Client: What is the target, and how does the starting design sit on it?

Consultant: The target is an ArnR1-like winged helix-turn-helix domain-containing protein from a Nitrososphaerota archaeon: MIRRSKLEVFMDIMKVVAEEREMRRTRIMYKANLAWKVLNEALDSMEKRGMLQSEETPSGVFVKLTPTGKEILDRFCEVESVFVERTDAAIQLMYPTTKMNALR

The starting design is a 77-residue minibinder: GVSRSEVFDFLDELDKEEDKKEIAELAEDFIFENLLKIPREKSADAIAGLLNALKPEYSAEESKQELKRVIKEAFAQ

Modelled complex:
């Protein structure tokens, strides 16, 4: 299995968080299949960019998408859907560095 | 929006970096930070260009030059 790029990790996290109104970090880790350190580094970075926000409660820390994060996710999914509809685009999204892109 | 001076200052900063991983992180950070400050059509161009510029057959320098072009076209117009 190829390691995910920073971009792929961000997109996976946003897609997972978007499934529910808010989500605990441990649940995000599980659903996105990320190591705890990788997840927390990514969440901290995304929060600095205003894509996510964390809320501390007595029952734990919950993460939700901000309006900014939802819009970014929407824009990426739009682009991603165009690429997924073609074989070379699907390969590009999984392995964004295939030679098939160079033949345009 | 993003000012033209901010864009060109970033492009100068990006040009100084030689490691492909660091180049990618700088460009991703800039694009994510500023994505919603430009028209939706331009943001889609920036996203598509980012994905293409980081393909493995590109050297660090090729990725850098393509990222500079993508960012300039999407944000400095």
């Amino acid at each position: 299995m190829i390691r995910r790029s920073k971009l792929e990790v961000f997109m996976d996290i946003m897609k997972v968080v978007a499934e529910e109104r808010e989500m605990r970090r441990t649940r995000i880790m599980y659903k996105a299949n990320l190591a705890w350190k990788v997840l927390n580094e990514a969440l901290d970075s995304m929060e600095k960019r205003g894509m996510l926000q964390s809320e501390e409660t007595p029952s734990g820390v919950f993460v939700k998408l901000t309006p900014t994060g939802k819009e970014i996710l929407d824009r990426f999914c739009e682009v991603e859907s165009v690429f997924v509809e073609r074989t070379d685009a699907a390969i590009q999204l999984m392995y964004p560095t295939t030679k098939m892109n160079a033949l345009r | 929006g993003v000012s033209r001076s901010e864009v060109f200052d970033f492009l100068d900063e990006l040009d100084k970096e030689e490691d492909k991983k660091e180049i990618a992180e700088l460009a991703e950070d800039f694009i994510f930070e500023n994505l919603l400050k430009i028209p939706r059509e331009k943001s889609a161009d920036a996203i598509a260009g980012l994905l293409n510029a980081l393909k493995p057959e590109y050297s660090a320098e090729e990725s850098k030059q393509e990222l500079k072009r993508v960012i300039k076209e999407a944000f400095a117009q």

Its second and third helices cover a hydrophobic target patch including Leu7, Phe10, Ile72, Phe76 and Val79, with salt bridges at the edges. All structures and interface effects here are computed, not measured.

Client: What do I47E and N52H do? Binder Ile47 rests on target Arg75, Phe76 and Val79, while Asn52 has no steady contact.

Consultant: Predicted affinity falls sharply, and no reliable pose emerges. Burying a charge at 47 is the likely cost, though the mutations aren't separated.

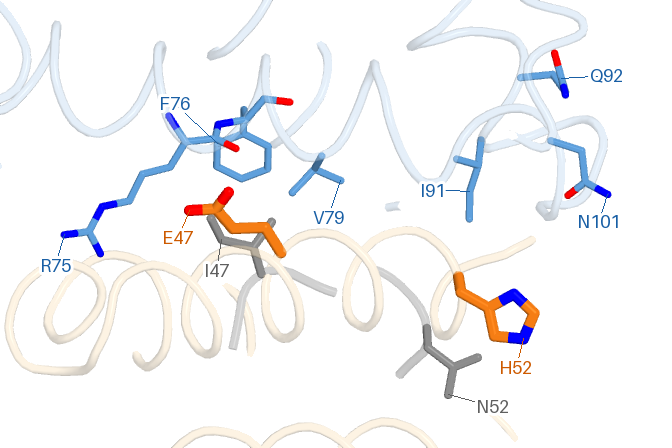
I47E and N52H with target Arg75, Phe76 and Val79; in close-ups, old side chains are gray, new ones orange and target residues blue. Here and below, any dashes link polar atoms that lie close in one sampled model; the discussion ignores those that don't recur across predictions.

Client: And I38R, where the binder's loop isoleucine grazes target Arg75?

Consultant: A predicted loss. Arg38 finds no lasting partner, the pose shifts, and binder Leu35 loses its backbone hydrogen bond to Arg75. The two arginines may repel.

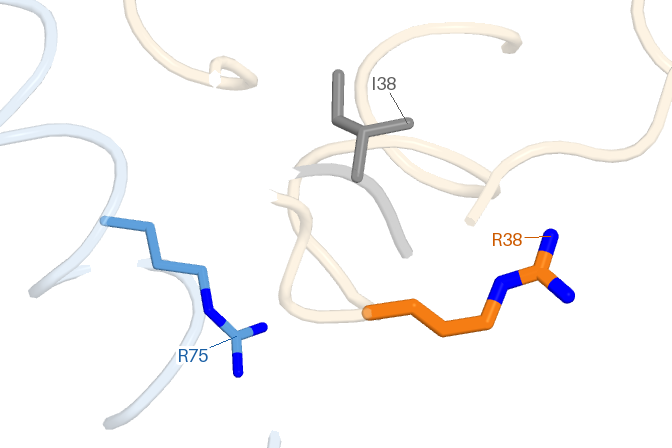
I38R with target Arg75, the old binder laid onto the new pose.

Client: What about S43V with A48F? Binder Ser43 hydrogen-bonds to target Arg75, and Ala48 skims Val79 and Phe83.

Consultant: Predicted affinity falls. Phe48 reaches target Val82, Phe83 and Arg86, but the binder moves, and valine cannot make serine's hydrogen bond. The added packing apparently doesn't compensate.

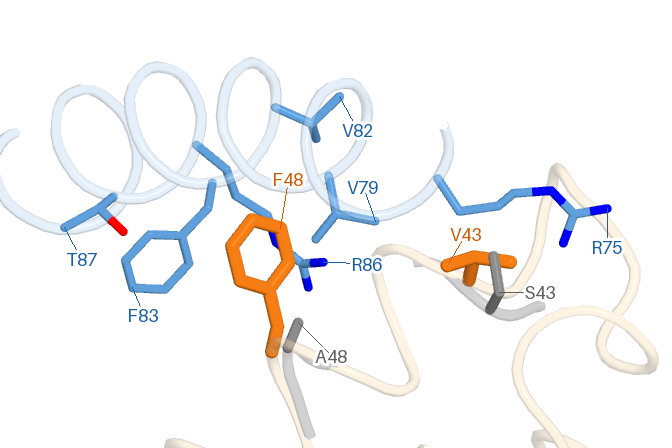
S43V and A48F with target Arg75, Phe83 and Arg86, the old binder laid onto the new pose.

Client: How do D29Q and I47Y fare? Binder Asp29 forms salt bridges with target Lys6 and Arg49, and Ile47 sits against Arg75, Phe76 and Val79.

Consultant: They bring a large predicted loss and leave the pose uncertain. Removing the charge, crowding position 47, or both could be responsible.

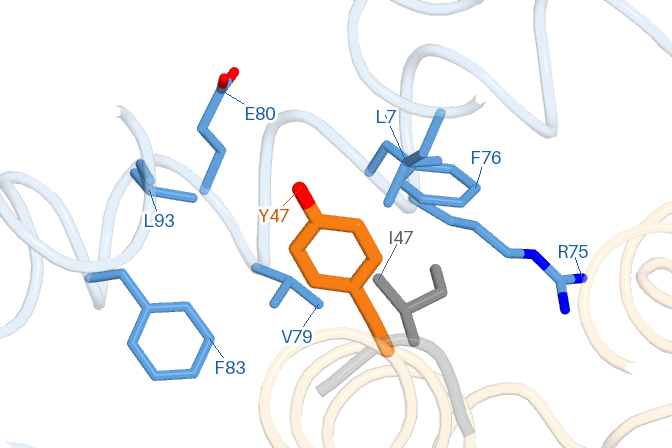
I47Y with target Arg75, Phe76 and Val79, the variant laid onto the earlier pose.

Client: Suppose R40Y accompanies I47F. Binder Arg40 pairs with target Glu71, Asp74 and Glu78, beside Ile47's patch around Phe76.

Consultant: Predicted affinity falls. Phe47 extends to target Leu7 and Ile72, but Tyr40 merely leans on Arg75. The missing salt bridges plausibly outweigh the wider packing.

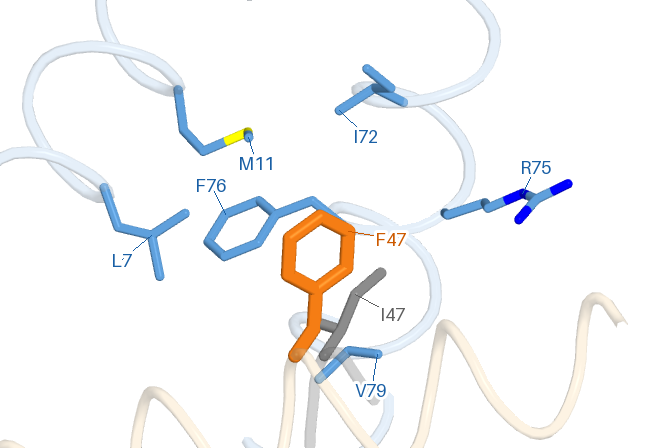
I47F with target Leu7, Ile72 and Phe76.

Client: What happens with E33D? Binder Glu33 only brushes target Arg49.

Consultant: A predicted gain, and this candidate becomes the baseline. Asp33 forms a salt bridge with Arg49, and binder Leu35 adds contact with target Phe76. The shorter side chain seems to place the charge better.

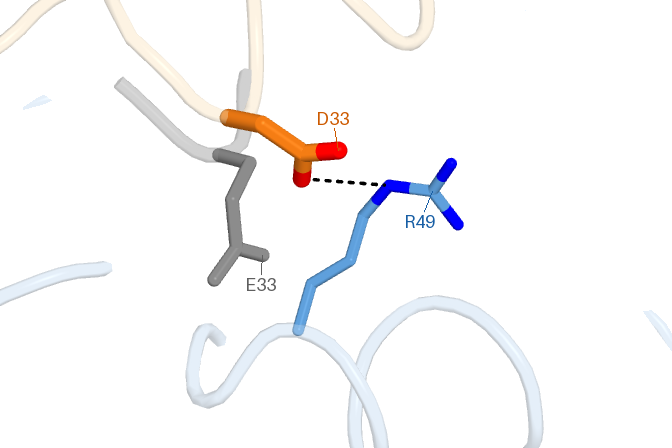
E33D with target Arg49.

Client: And E41D with L51Y? Binder Glu41 has no stable contact, and Leu51 now lies against target Phe83.

Consultant: Predicted affinity rises, and both join the baseline. Tyr51 packs against target Leu7, Phe76 and Glu80, hydrogen-bonding to the last. Asp41 makes no steady contact, so the ring's reach is the likelier cause, though it isn't isolated.

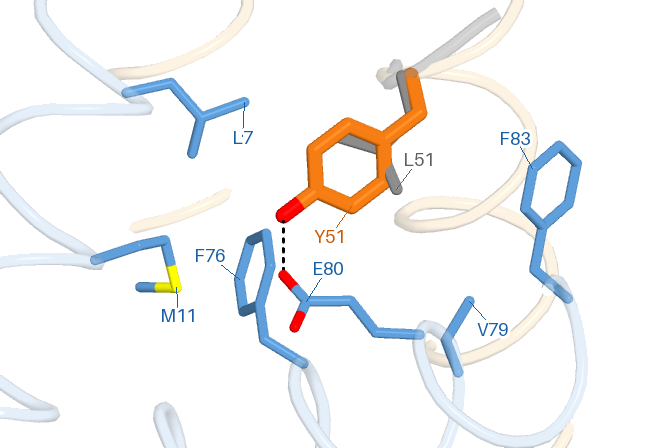
L51Y with target Leu7, Phe76 and Glu80.

Client: What of E6K, K21R and L54Q? None of those binder residues touches the target consistently.

Consultant: Together they give a predicted gain and carry forward. Gln54 hydrogen-bonds to target Ser5, binder Lys6 has no regular partner, and Arg21 sits near the like-charged target Arg3. The hydrogen bond may help, but the credit can't be divided.

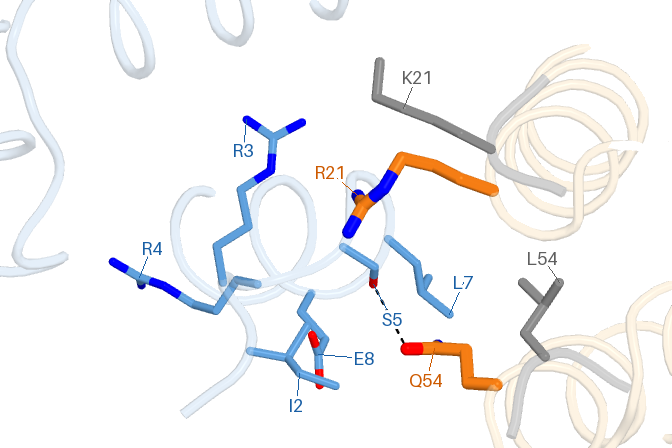
K21R and L54Q with target Arg3 and Ser5.

Client: How about E28S and D29S? Binder Glu28 packs against target Leu7 and hydrogen-bonds to its backbone, while Asp29 bridges Lys6 and Arg49.

Consultant: Predicted affinity falls. Ser28 hardly reaches Leu7, and Ser29 makes just a hydrogen bond to Arg49. Small neutral residues probably serve this basic edge poorly.

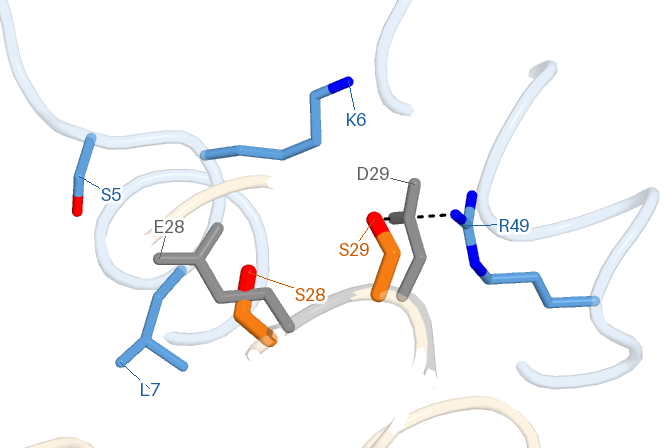
E28S and D29S with target Lys6, Leu7 and Arg49.

Client: And E28D, at that same Leu7 contact, with L36I? Binder Leu36 touches target Thr68, Glu71, Ile72 and Arg75.

Consultant: Predicted affinity is essentially unchanged, and the baseline stays. Asp28 keeps the backbone hydrogen bond, while Ile36 retains only Thr68 and Glu71. Both positions appear to tolerate close relatives.

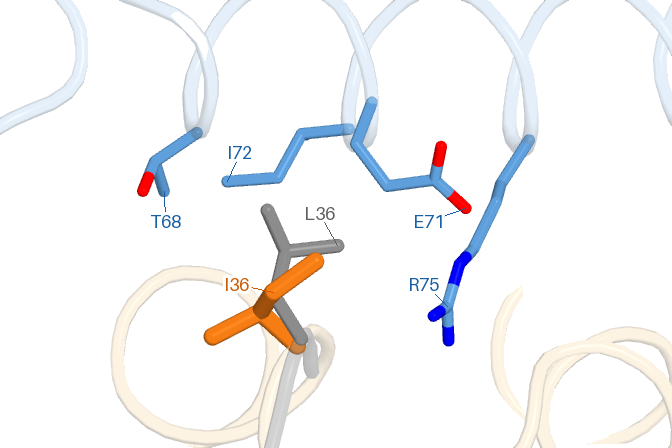
L36I with target Thr68, Glu71, Ile72 and Arg75.

Client: What does D33E do, given binder Asp33's salt bridge to target Arg49?

Consultant: It produces a predicted loss. Glu33 holds no steady contact. The charge is identical, so this reversal points to side-chain length.

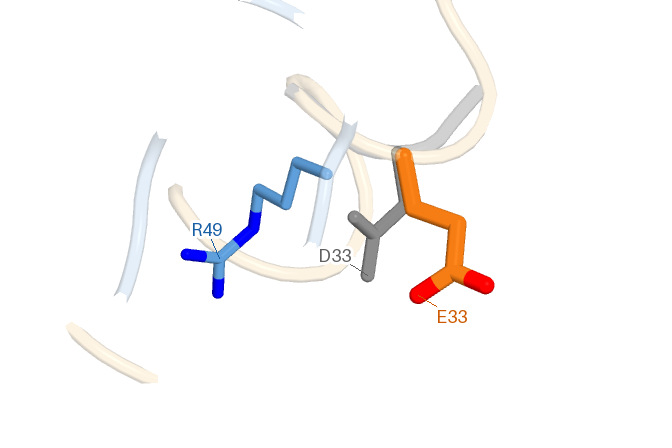
D33E with target Arg49.

Client: What about R21Y, R40Y and S43D? Binder Arg21 is near target Arg3, Arg40 bridges Glu71, Asp74 and Glu78, and Ser43 hydrogen-bonds to Arg75.

Consultant: Predicted affinity falls steeply, with no dependable pose. Removing Arg40 while adding an acid near the target's acids could explain it, but no mutation is isolated.

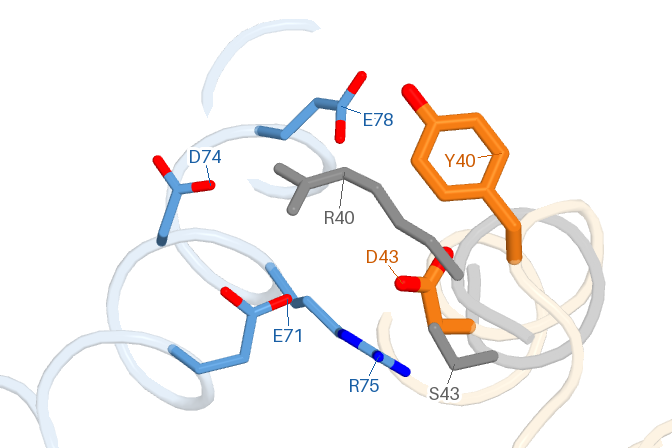
R40Y and S43D with target Glu71, Asp74, Arg75 and Glu78, the variant laid onto the earlier pose.

Client: And R21M, again near target Arg3, with F32H? Binder Phe32 nestles among target Leu7, Phe10, Met51, Ile72 and Phe76.

Consultant: A predicted loss. Met21 has no lasting contact, and His32 gives up Leu7 and Ile72. A smaller, polar ring probably suits this oily pocket less well.

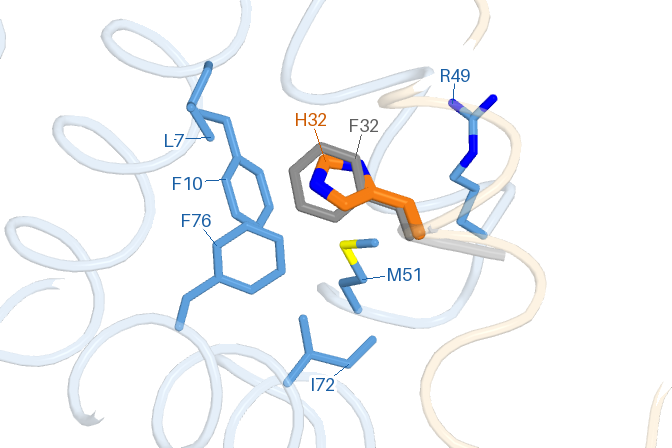
F32H with target Leu7, Phe10, Ile72 and Phe76.

Client: How do E28R and Y51L compare? Binder Glu28 holds target Leu7's backbone, and Tyr51 now covers Leu7, Phe76 and Phe83.

Consultant: Their predicted loss is large. Arg28 touches Leu7 and Phe10 without the hydrogen bond, Leu51 misses Leu7, and binder Asp29 loses target Lys6. Charge reversal and reduced packing may both contribute.

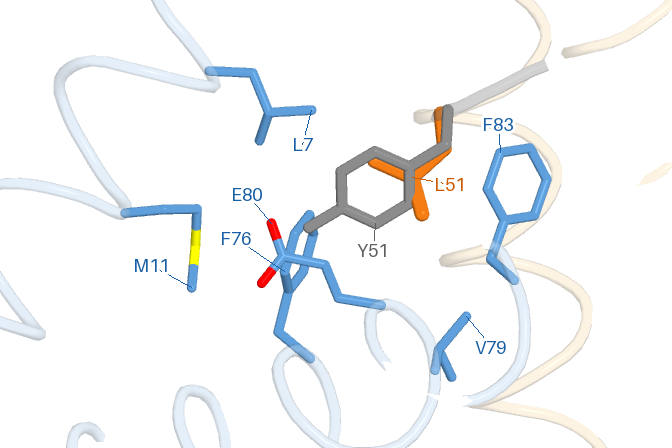
Y51L with target Leu7, Phe76 and Phe83.

Client: What about R21Y, A44V and I47F? Binder Arg21 neighbors target Arg3, Ala44 grazes Val79, and Ile47 contacts Arg75, Phe76 and Val79.

Consultant: Predicted affinity falls a long way. Tyr21 has no steady partner, Val44 meets target Glu78 and Val79, and Phe47 adds Leu7 and Met11. But the pose shifts, and binder Phe32, Leu35 and Leu50 leave target Phe76, perhaps pushed off by the extra bulk.

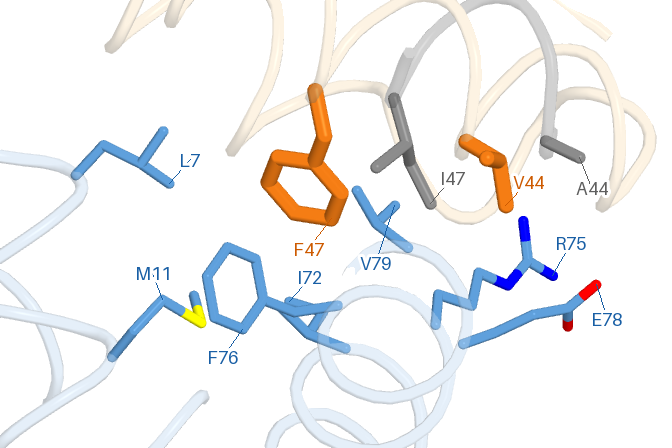
A44V and I47F with target Met11, Phe76, Glu78 and Val79.

Client: And L35F alone? Binder Leu35 touches target Ile72, Arg75 and Phe76, with a backbone hydrogen bond to Arg75.

Consultant: A large predicted loss. Phe35 keeps Ile72 and Arg75 but loses the hydrogen bond and Phe76, from which binder Phe32 and Leu50 also separate. The ring seems too bulky here.

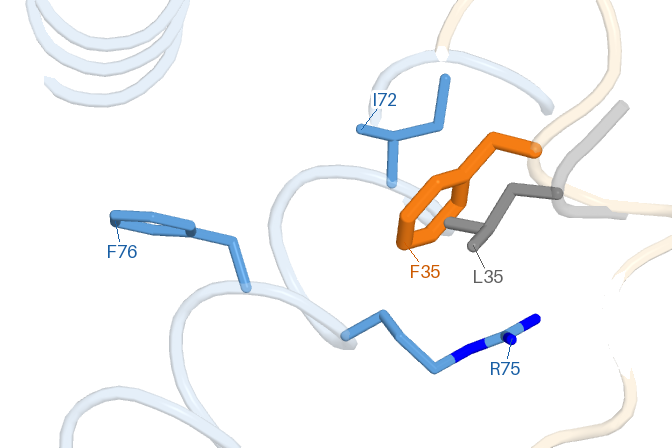
L35F with target Ile72, Arg75 and Phe76.

Client: What do N52I and K55L do? Binder Asn52 now rests on target Phe83, which Lys55 just brushes.

Consultant: Predicted affinity falls. Neither replacement keeps a stable contact, so the added hydrophobicity appears to find nothing to cover.

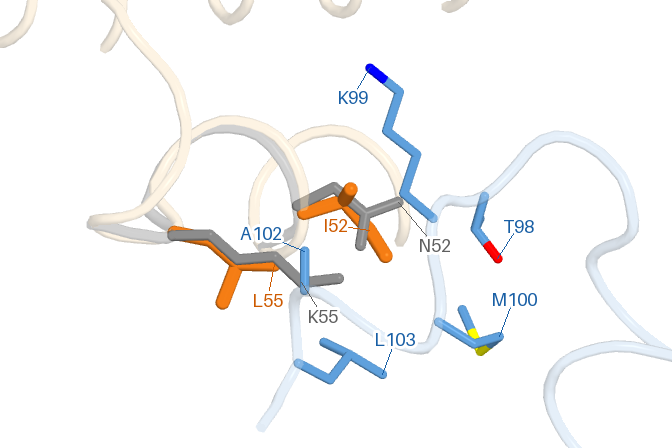
N52I and K55L with target Thr98, Lys99 and Met100, the old binder laid onto the new pose.

Client: And L36Y with I47W? Binder Leu36 lies along target Thr68, Glu71, Ile72 and Arg75, and Ile47 along Arg75, Phe76 and Val79.

Consultant: The predicted loss is large, and no convincing pose appears. Either big ring could obstruct close packing.

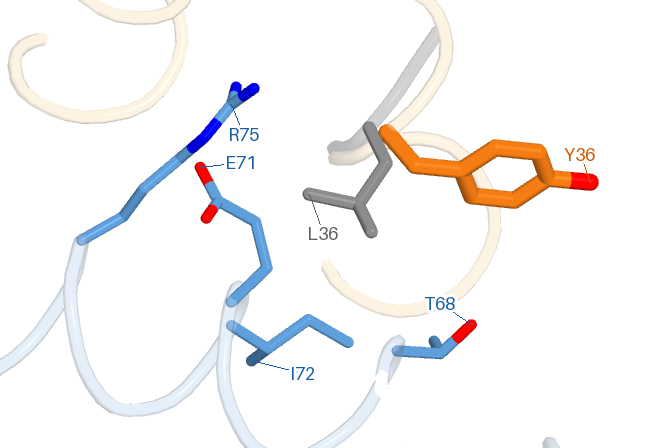
L36Y with target Thr68, Glu71, Ile72 and Arg75, the variant laid onto the earlier pose.

Client: Which design comes out best?

Consultant: The baseline carrying E6K, K21R, E33D, E41D, L51Y and L54Q, with a confidently modelled interface and a large predicted gain over the start: GVSRSKVFDFLDELDKEEDKREIAELAEDFIFDNLLKIPRDKSADAIAGLYNAQKPEYSAEESKQELKRVIKEAFAQ

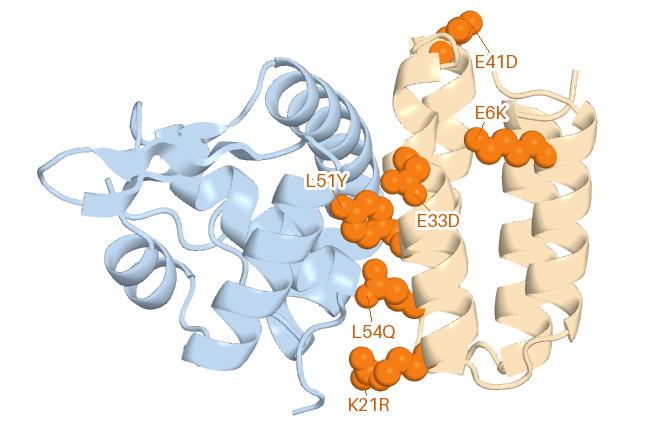
The final complex, with the target pale blue, the binder pale orange and mutated side chains as orange spheres.

Client: So what does this target want from a binder?

Consultant: The predictions favor a snug hydrophobic core around target Leu7, Ile72 and Phe76: binder Phe32, aliphatic residues at 35, 36 and 47, and Tyr51 extending toward Phe83. At the edges they favor an acid at 28 for target Leu7's backbone, Asp29 and the short Asp33 for the basic Lys6 and Arg49 region, and Arg40 for Glu71, Asp74 and Glu78. Binder Ser43 and Gln54 supply hydrogen bonds to target Arg75 and Ser5.

They disfavor phenylalanine at 35, arginine at 38 and glutamate at 33. On evidence from combined mutations only, they also argue against charge or aromatic bulk at 47, a polar ring at 32, and giving up the edge salt bridges.